# Designing a nanobody against probable small nuclear ribonucleoprotein E

The target was probable small nuclear ribonucleoprotein E from *Caenorhabditis*.

Target sequence: MSQRKIQKVMVQPVNLIFRYLQNRTRVQIWLYEDVTHRLEGYIIGFDEFMNVVFDEAEEVNMKTKGRNKIGRILLKGDNITLIHAAAQEA

Starting nanobody, numbered sequentially along the chain: QLQLQESGPGLVKPSETLSLTCTVSGGSVLSRGYSVGWIRQPPGKGLEWIGHISYRGTTFYNPSLENRVTISVDTSKNQFSLKLSSVTAADTAVYYCARFKGVFGLVGPIDYRGQGTLVTVSS

Predicted structure:
């Protein structure tokens, strides 16, 4: 009953990703079709398709609020629903 | 001690092409593991990434600029350039040339940037 695809949230424009990178802003990323986990970390690289290299990344379980450190990853842009500054969630 | 310096007209008429050159000194315009390119800051707004060209000549541009952007390199003059076609008042901004570190072949942080040059689009 609960795992329905939510209407797609608008993907952040490349300029916002660029600013997060240059300011080294810790961000939270909402994943496409995975509402149970989010990623937090620093964007250290991006391309025009919004693929990002994510550093000091943590996986956050949204039910338990548990965190799992995962380090440096490449995240494909089509898996990203939303990016925002992590401090806005605190 | 790489230095980047923008040059070009500070005033451009609407519908014309904005053309800027960045002169690189203290190092090569093309360096392995880096790319060069352009950013801008419109008045009262945040920084916008325009695009870049990699050491191997691969270009990639901000999609929001609707293919109006061309970035090219002249290694004989140790320079790179920006052409932005069909400008409007929305293209008024301070333009900076910059060098970006590559991170797994992606655009990384700026390591060198010019002082910036104001370009006004006005009739």
């Amino acid at each position: 009953m609960s795992q329905r695809k939510i209407q797609k949230v608008m993907v952040q424009p490349v300029n916002l990703i660029f600013r997060y990178l240059q300011n080294r802003t810790r961000v939270q990323i909402w994943l496409y079709e995975d509402v149970t986990h989010r990623l937090e970390g620093y964007i250290i690289g991006f391309d025009e398709f919004m693929n990002v290299v994510f550093d000091e990344a943590e996986e956050v379980n949204m039910k338990t609020k548990g965190r799992n450190k995962i380090g440096r990853i490449l995240l494909k842009g089509d898996n990203i629903t939303l990016i925002h500054a992590a401090a806005q969630e605190a | 001690q790489l230095q980047l310096q923008e040059s070009g007209p500070g005033l451009v008429k609407p519908s014309e092409t904005l053309s800027l050159t960045c002169t690189v000194s203290g190092g090569s315009v093309l360096s392995r593991g880096y790319s060069v390119g352009w950013i801008r800051q419109p008045p009262g707004k945040g920084l916008e990434w325009i695009g870049h060209i990699s050491y191997r000549g691969t270009t990639f541009y901000n999609p929001s600029l609707e293919n109006r952007v061309t970035i090219s390199v002249d290694t004989s003059k140790n320079q790179f350039s920006l052409k932005l076609s069909s400008v409007t008042a929305a293209d008024t901004a301070v333009y900076y040339c910059a060098r970006f570190k590559g991170v797994f072949g992606l655009v990384g942080p700026i390591d060198y940037r010019g002082q910036g040059t104001l370009v006004t689009v006005s009739s």

All structures and binding outcomes here were predicted by computer, and none was measured experimentally.

## Step 1: G108L

Gly108, in the binder's CDR3 loop, grazed target Leu21, Gln22, Ile44 and Gly45. Replacing it with leucine caused a large predicted loss, so the starting design remained the template. The variant could not be placed reliably on the target. Glycine has no side chain, and the loop probably lay too close to the target to admit one.

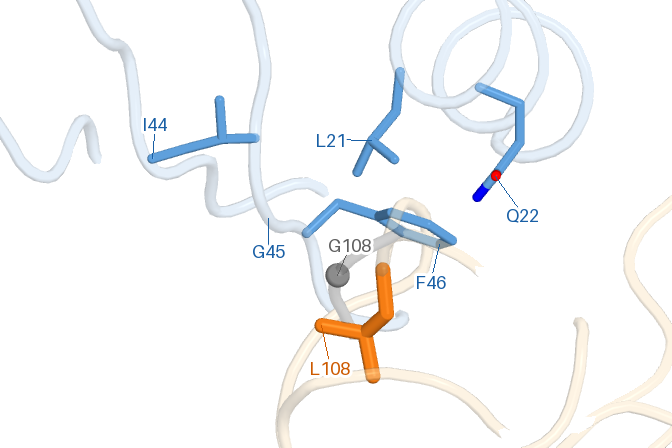
G108L overlaid on the template's pose, with the old residue gray, the new one orange, and target Leu21, Gln22, Ile44, Gly45 and Phe46 blue. Here and below, any dashes link polar atoms that lie close in one sampled model; a bond that most other predictions lack is treated as absent in the text.

## Step 2: G102D

CDR3 Gly102, which had no steady contact with the target, became aspartate. Predicted binding was essentially unchanged, and the template was kept. Asp102 also stayed clear of the target, although binder Ile110 gained a contact with target Phe18. The charge was probably tolerated because it lay outside the interface.

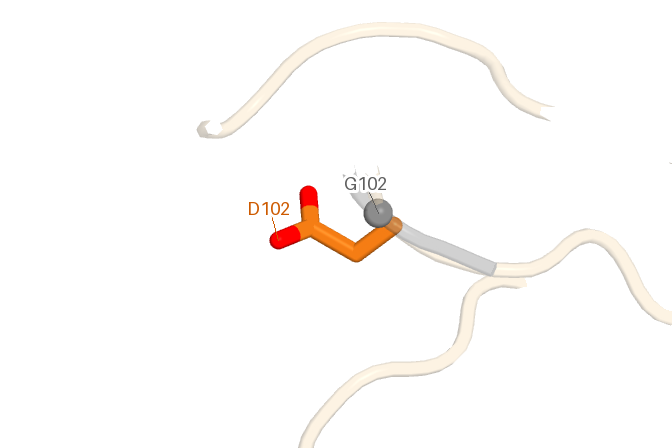
G102D, with no target residue near enough to be shown.

## Step 3: L106V

This mutation shortened CDR3 Leu106, which rested on target Gly45, Phe46 and Asp47. The variant was predicted to bind worse and was dropped. Its position on the target was uncertain, but valine, shorter and branched near the backbone, may have covered this strand less fully.

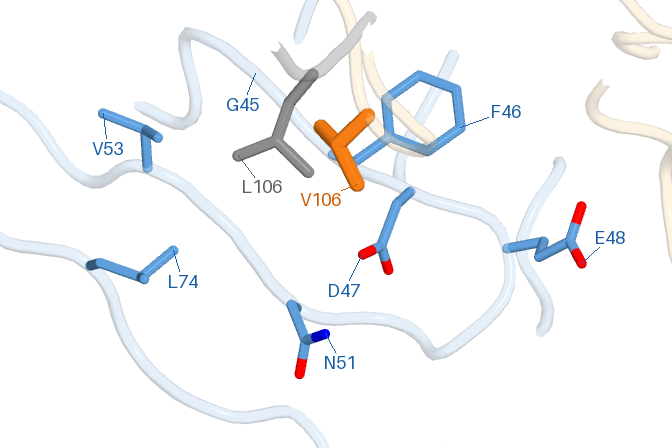
L106V overlaid on the template's pose, near target Gly45, Phe46, Asp47 and Val53.

## Step 4: F100V

Valine replaced CDR3 Phe100, which lay against Phe18 on the target's helix. Predicted binding was weaker, and phenylalanine stayed. No dependable model of the complex emerged. A small aliphatic side chain probably could not replace the broad contact between aromatic rings.

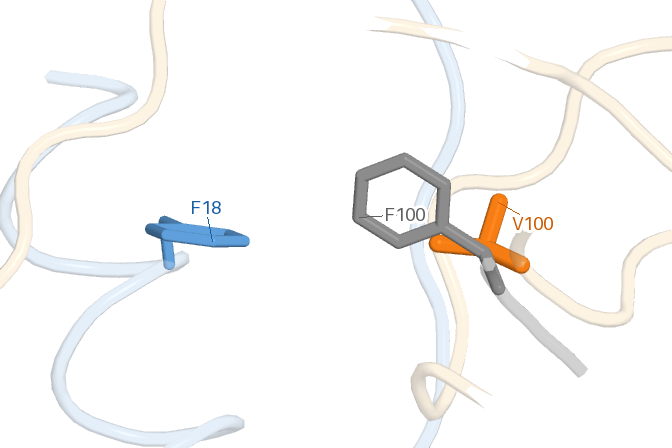
F100V beside target Phe18.

## Step 5: V103T, L106F and P109K

Three CDR3 residues changed together. Val103 had touched target Ile44 and Val53, Leu106 the target strand from Gly45 to Asp47, and Pro109 target Leu21. The result was a predicted loss, and none of the mutations was kept. The binding geometry was unresolved. Putting polar residues at two hydrophobic contacts may have been costly, but the individual effects could not be separated.

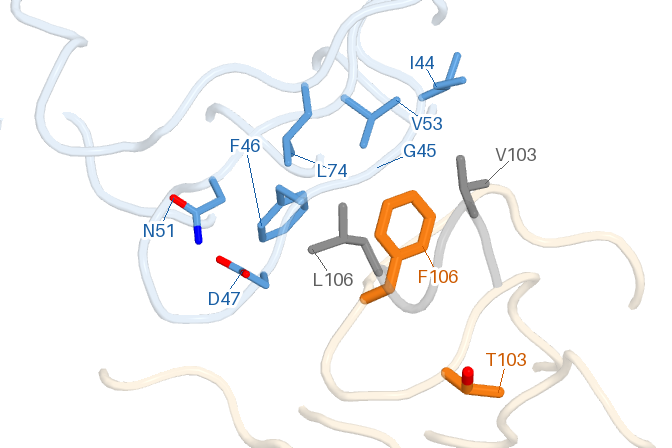
L106F and V103T near target Ile44 to Asp47, Val53 and Leu74.

## Step 6: G108V

CDR3 Gly108, in faint contact with target Leu21, Gln22, Ile44 and Gly45, was changed to valine. Predicted binding was much weaker, and the template stood. As with leucine, no reliable placement was found. The two results suggested that close approach mattered more here than added hydrophobic surface.

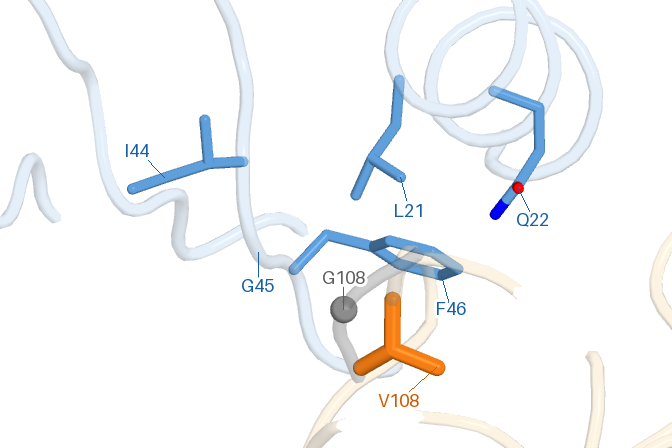
G108V superimposed on the template's pose, among target Leu21, Gln22, Ile44 and Gly45.

## Step 7: F60S

In the binder's CDR2, serine replaced Phe60, which had leaned on target Asp47 and Glu48. This brought a predicted gain, and the variant became the template. Ser60 formed a hydrogen bond to target Glu48, and binder Ile110 picked up a contact with target Phe18. Carboxylates favor water or polar partners, so this acidic patch probably suited a polar side chain better than a hydrophobic ring.

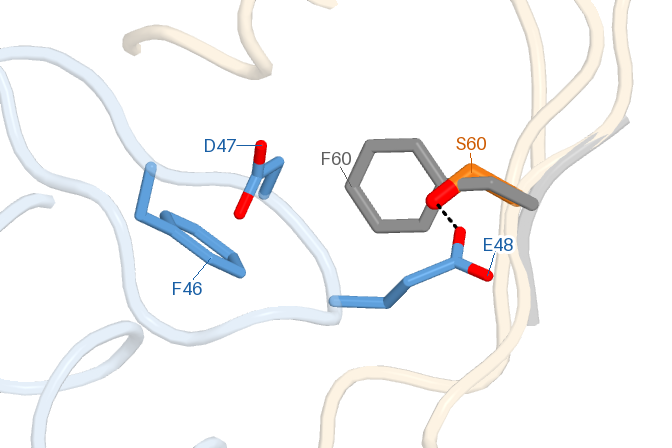
F60S beside target Phe46, Asp47 and Glu48.

## Step 8: P109T

CDR3 Pro109, which sat against target Leu21, became threonine. The variant was predicted to bind much worse and was discarded. It had no trustworthy bound arrangement. Proline both restricts the backbone and offers a nonpolar ring, and either property may have helped hold the loop against the helix.

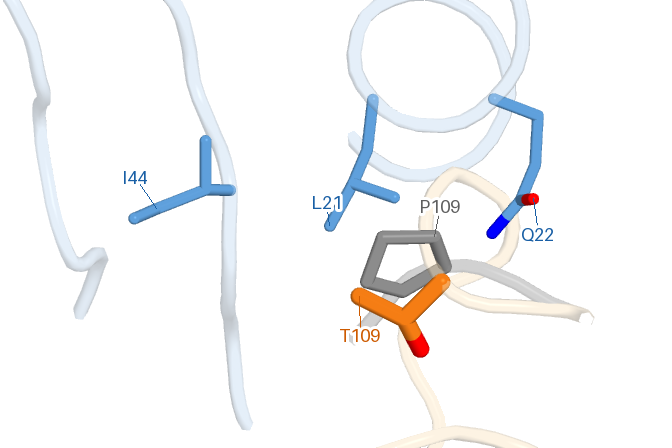
P109T overlaid on the template's pose, near target Leu21, Gln22 and Ile44.

## Step 9: S60F, L106F and P109K

This step restored phenylalanine in place of binder Ser60, the hydrogen-bond partner of target Glu48. It also changed binder Leu106, on target Gly45 to Asp47, and binder Pro109, on target Leu21. A large predicted loss followed, and the template was retained.

Phe60 only brushed target Glu48, Phe106 met target Phe46, Asp47, Asn51 and Leu74, and Lys109 hydrogen-bonded to the backbone of target Gln22. Binder Trp49 lost target Glu48, and binder Phe104 lost target Val53 and Arg72. Given steps 7 and 8, the reversion and the removal of proline were plausible contributors.

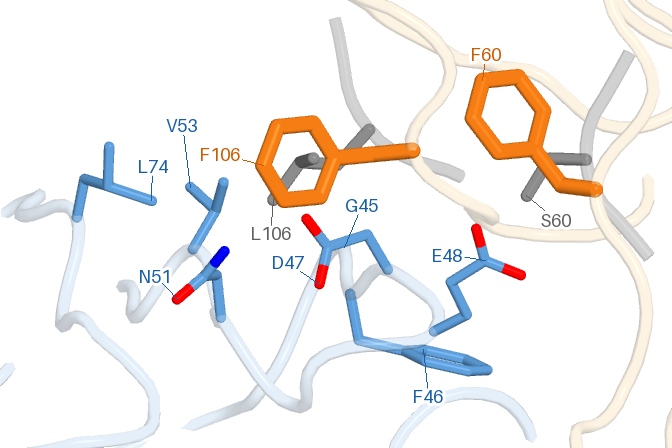
L106F and S60F near target Phe46, Asp47, Glu48, Asn51 and Leu74.

## Step 10: V103I

CDR3 Val103, which contacted target Ile44 and Val53, was lengthened to isoleucine. Predicted binding stayed about level, so the template did not change. Ile103 kept those contacts and also reached target Gly45. Either branched hydrophobic residue seemed adequate for this patch.

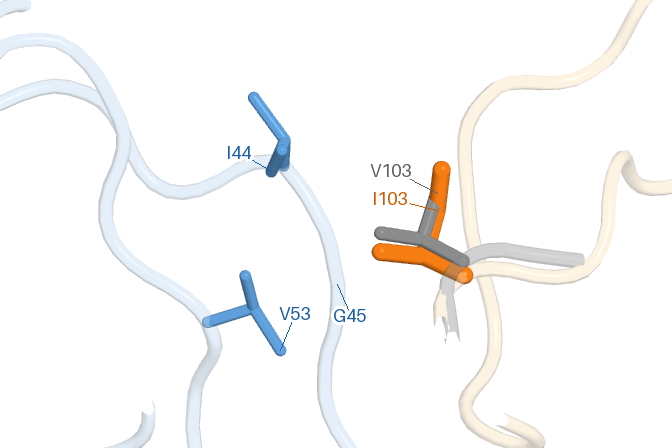
V103I against target Ile44, Gly45 and Val53.

## Step 11: S35L, L106F and V107L

Ser35 in the binder's CDR1 had no steady target contact. In CDR3, Leu106 covered target Gly45 to Asp47, while Val107 rested on target Phe46 and shared a backbone hydrogen bond with it. With all three mutated, predicted binding was stronger, and this design became the template.

Leu35 stayed off the target. Phe106 kept the strand contacts and extended to target Val53 and Leu74. Leu107 preserved valine's interactions and added target Phe18, which binder Ile110 ceased to touch. Fuller coverage of the hydrophobic surface was a likely explanation, although no single mutation could be credited.

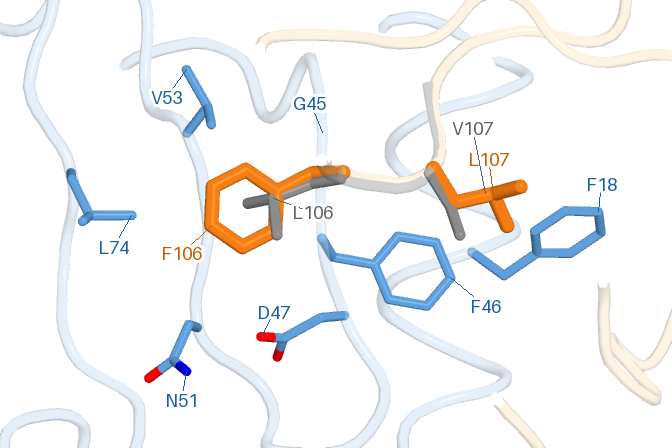
L106F and V107L among target Phe18, Phe46, Val53 and Leu74.

## Step 12: T59P, V103T and P109K

CDR2 Thr59 made no lasting target contact, whereas CDR3 Val103 touched target Ile44 and Val53, and CDR3 Pro109 touched target Leu21. Changing them together left predicted binding much weaker, and the set was rejected.

Neither Pro59 nor Thr103 engaged the target steadily, while Lys109 lay along target Leu21 and Gln22. In the binder's framework, Leu47 lost target Phe18, and Trp49 and Pro63 lost target Glu48. Such scattered losses suggested that the whole nanobody had shifted.

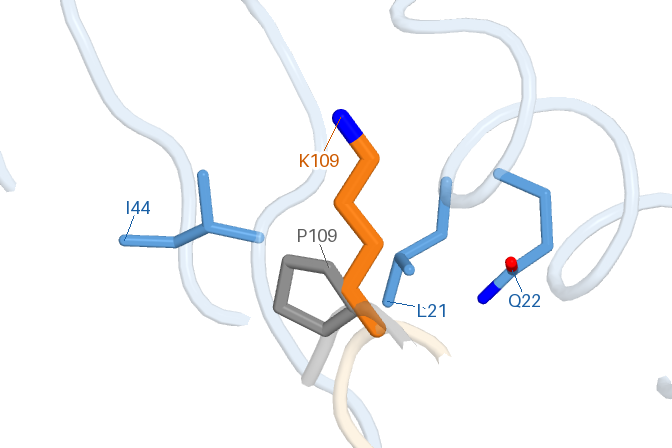
P109K beside target Leu21, Gln22 and Ile44.

## Step 13: R56S, S60E and L107S

In CDR2, Arg56 had no steady target contact and Ser60 hydrogen-bonded to target Glu48. CDR3 Leu107 bridged target Phe18 and Phe46. The triple mutant showed a large predicted loss and was set aside. Its contacts could not be assigned with confidence. Glu60 may have been repelled by the acidic patch, and Ser107 probably gave up hydrophobic packing.

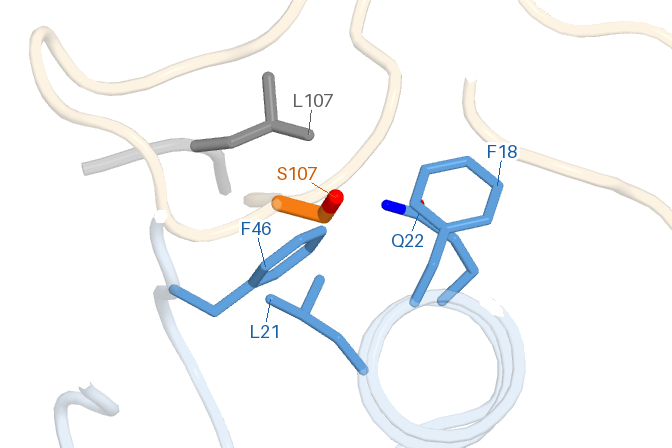
L107S overlaid on the template's pose, near target Phe18, Leu21, Gln22 and Phe46.

## Step 14: S60G, F106Y and L107V

These mutations removed the binder's Ser60 hydroxyl from target Glu48, added a hydroxyl to its Phe106 on the target's strands, and shortened its Leu107 between target Phe18 and Phe46. The design was predicted to bind worse and was not adopted.

Gly60 scarcely reached target Glu48, Tyr106 kept the same partners as phenylalanine, and Val107 held target Phe46 but lost Phe18. Binder Phe104 lost target Val53, and binder Glu66 approached the like charge of target Glu48. Several small costs may have added up.

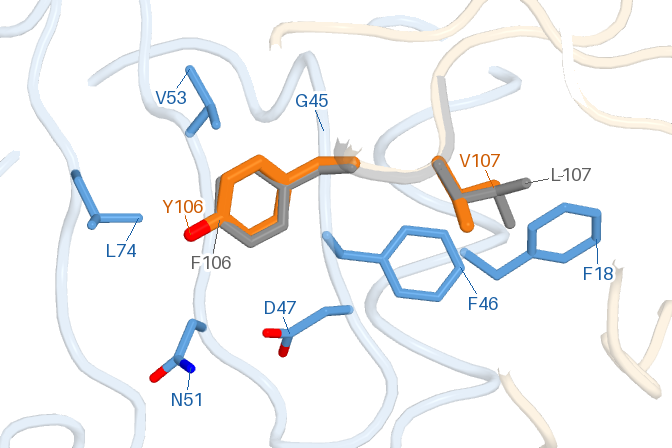
F106Y and L107V among target Phe18, Phe46, Val53 and Leu74.

## Step 15: V36W, S60E and F106Y

CDR1 Val36 had no stable target contact, CDR2 Ser60 bonded to target Glu48, and CDR3 Phe106 covered target Gly45 to Asp47, Val53 and Leu74. Mutating all three weakened predicted binding sharply, and the template stood. The complex could not be modelled reliably. Tryptophan may have crowded the nanobody's own fold, while Glu60 again brought negative charge toward an acidic surface.

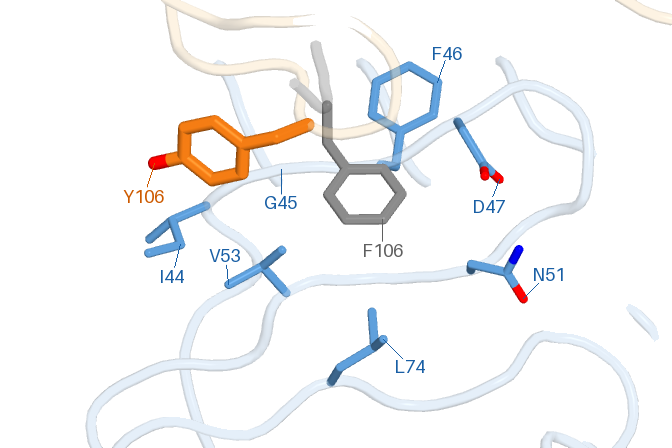
F106Y superimposed on the template's pose, near target Phe46, Asp47, Val53 and Leu74.

## Step 16: S60T, Y61H and I110Y

In CDR2, Ser60 hydrogen-bonded to target Glu48 and Tyr61 skimmed it. CDR3 Ile110 met target Gln22 through packing and a backbone hydrogen bond. The three mutations made little difference to predicted binding and were not carried forward.

Thr60 packed against target Glu48, and His61 still only skimmed it. Tyr110 kept both interactions with target Gln22 and added Phe18. Binder Pro109 gained target Gln22, but binder Leu107 lost target Phe18 and binder Gly108 lost its backbone hydrogen bond to target Gln22. These changes may have cancelled out.

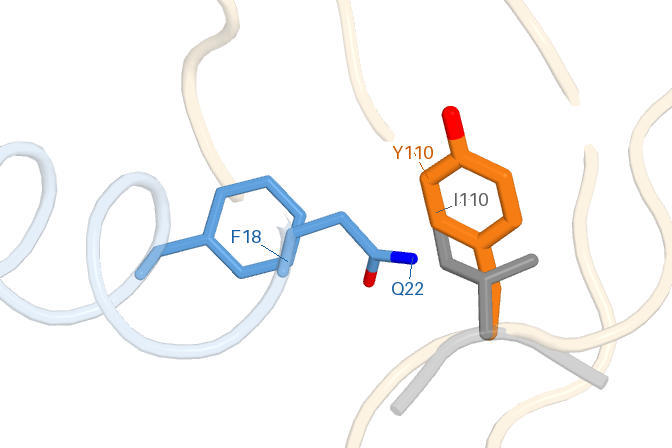
I110Y beside target Phe18 and Gln22.

## Step 17: Y61F, F106Y and L107V

Binder Tyr61 lightly touched target Glu48, binder Phe106 lay across the target's strands, and binder Leu107 contacted target Phe18 and Phe46. Their joint replacement gave a large predicted loss, leaving the template in place. Without a dependable structure, contacts could not explain the result. F106Y and L107V had also appeared in step 14, which cast suspicion on the pair without isolating either.

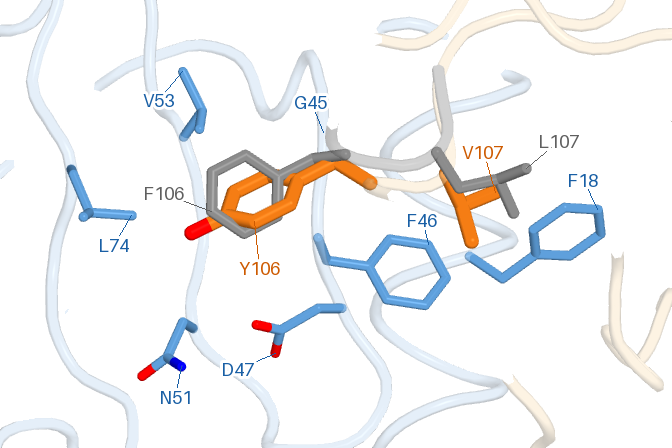
F106Y and L107V with target Phe18, Gly45 to Asp47, Val53 and Leu74.

## Step 18: G102D, V103I and F104G

Three consecutive CDR3 residues were mutated. Gly102 had no steady target contact, Val103 touched target Ile44 and Val53, and Phe104 also touched target Val53. The variant was predicted to bind better and became the template.

Ile103 kept valine's partners, while Asp102 and Gly104 had no steady ones, so the contacts did not explain the gain. G102D and V103I had each been neutral on earlier templates. Glycine at 104 may have let the loop relax, but it was never tested alone.

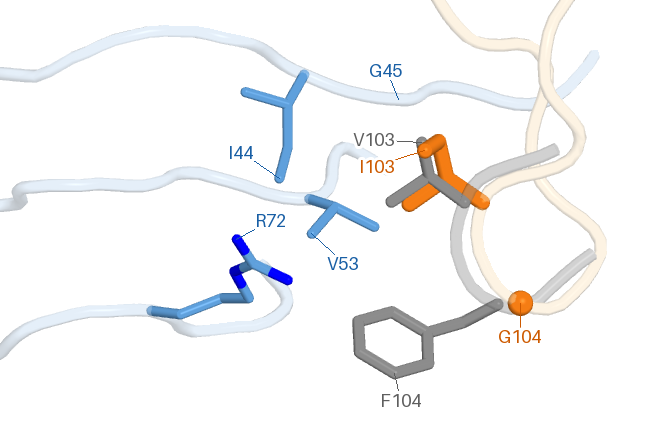
V103I and F104G near target Ile44, Gly45, Val53 and Arg72.

## Step 19: S60K

Lysine replaced CDR2 Ser60, which hydrogen-bonded to target Glu48. Predicted binding was about the same, and serine was retained. Lys60 lay against target Glu48 without forming an evident salt bridge. The position therefore seemed to accept different polar residues, with no strict need for serine's hydrogen bond.

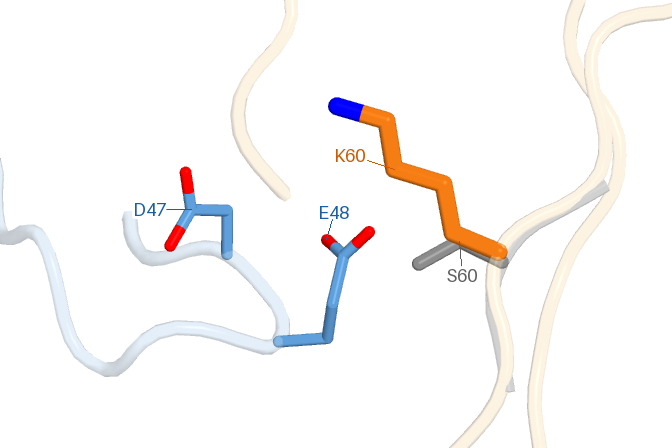
S60K beside target Asp47 and Glu48.

## The final design and the target's preferences

The best design came from step 18 and was predicted to bind much better than the starting nanobody. It carried S35L, F60S, G102D, V103I, F104G, L106F and V107L.

Final sequence: QLQLQESGPGLVKPSETLSLTCTVSGGSVLSRGYLVGWIRQPPGKGLEWIGHISYRGTTSYNPSLENRVTISVDTSKNQFSLKLSSVTAADTAVYYCARFKDIGGFLGPIDYRGQGTLVTVSS

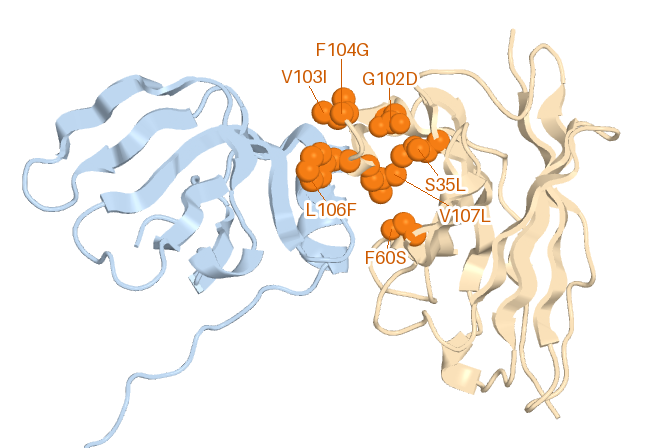
The final complex, with the target pale blue, the binder pale orange and side chains that differ from the start as orange spheres.

The predictions favored a hydrophobic CDR3 spanning the target's helix and strands. Binder Phe100 and Leu107 met target Phe18, and Leu107 also paired its backbone with target Phe46. Valine or isoleucine at binder position 103 covered target Ile44 and Val53, while binder Phe106 reached from target Gly45 to Leu74. Phe106 and Leu107 were supported only as part of a combination. Binder Gly108, Pro109 and Ile110 fitted against target Leu21 and Gln22.

Outside CDR3, the models favored a polar residue such as serine or lysine at binder position 60, facing target Glu48. Framework residues Ile39, Leu47, Glu48, Trp49 and Asn62 of the binder contacted the target's helix, but were never varied.

The predictions argued against adding bulk at binder position 108, replacing Pro109, shrinking 100 or 106 to valine, and keeping phenylalanine at 60. Glutamate at 60, threonine at 103, tyrosine at 106 and serine at 107 appeared only in combinations with weaker predicted binding, so the case for avoiding each was less certain.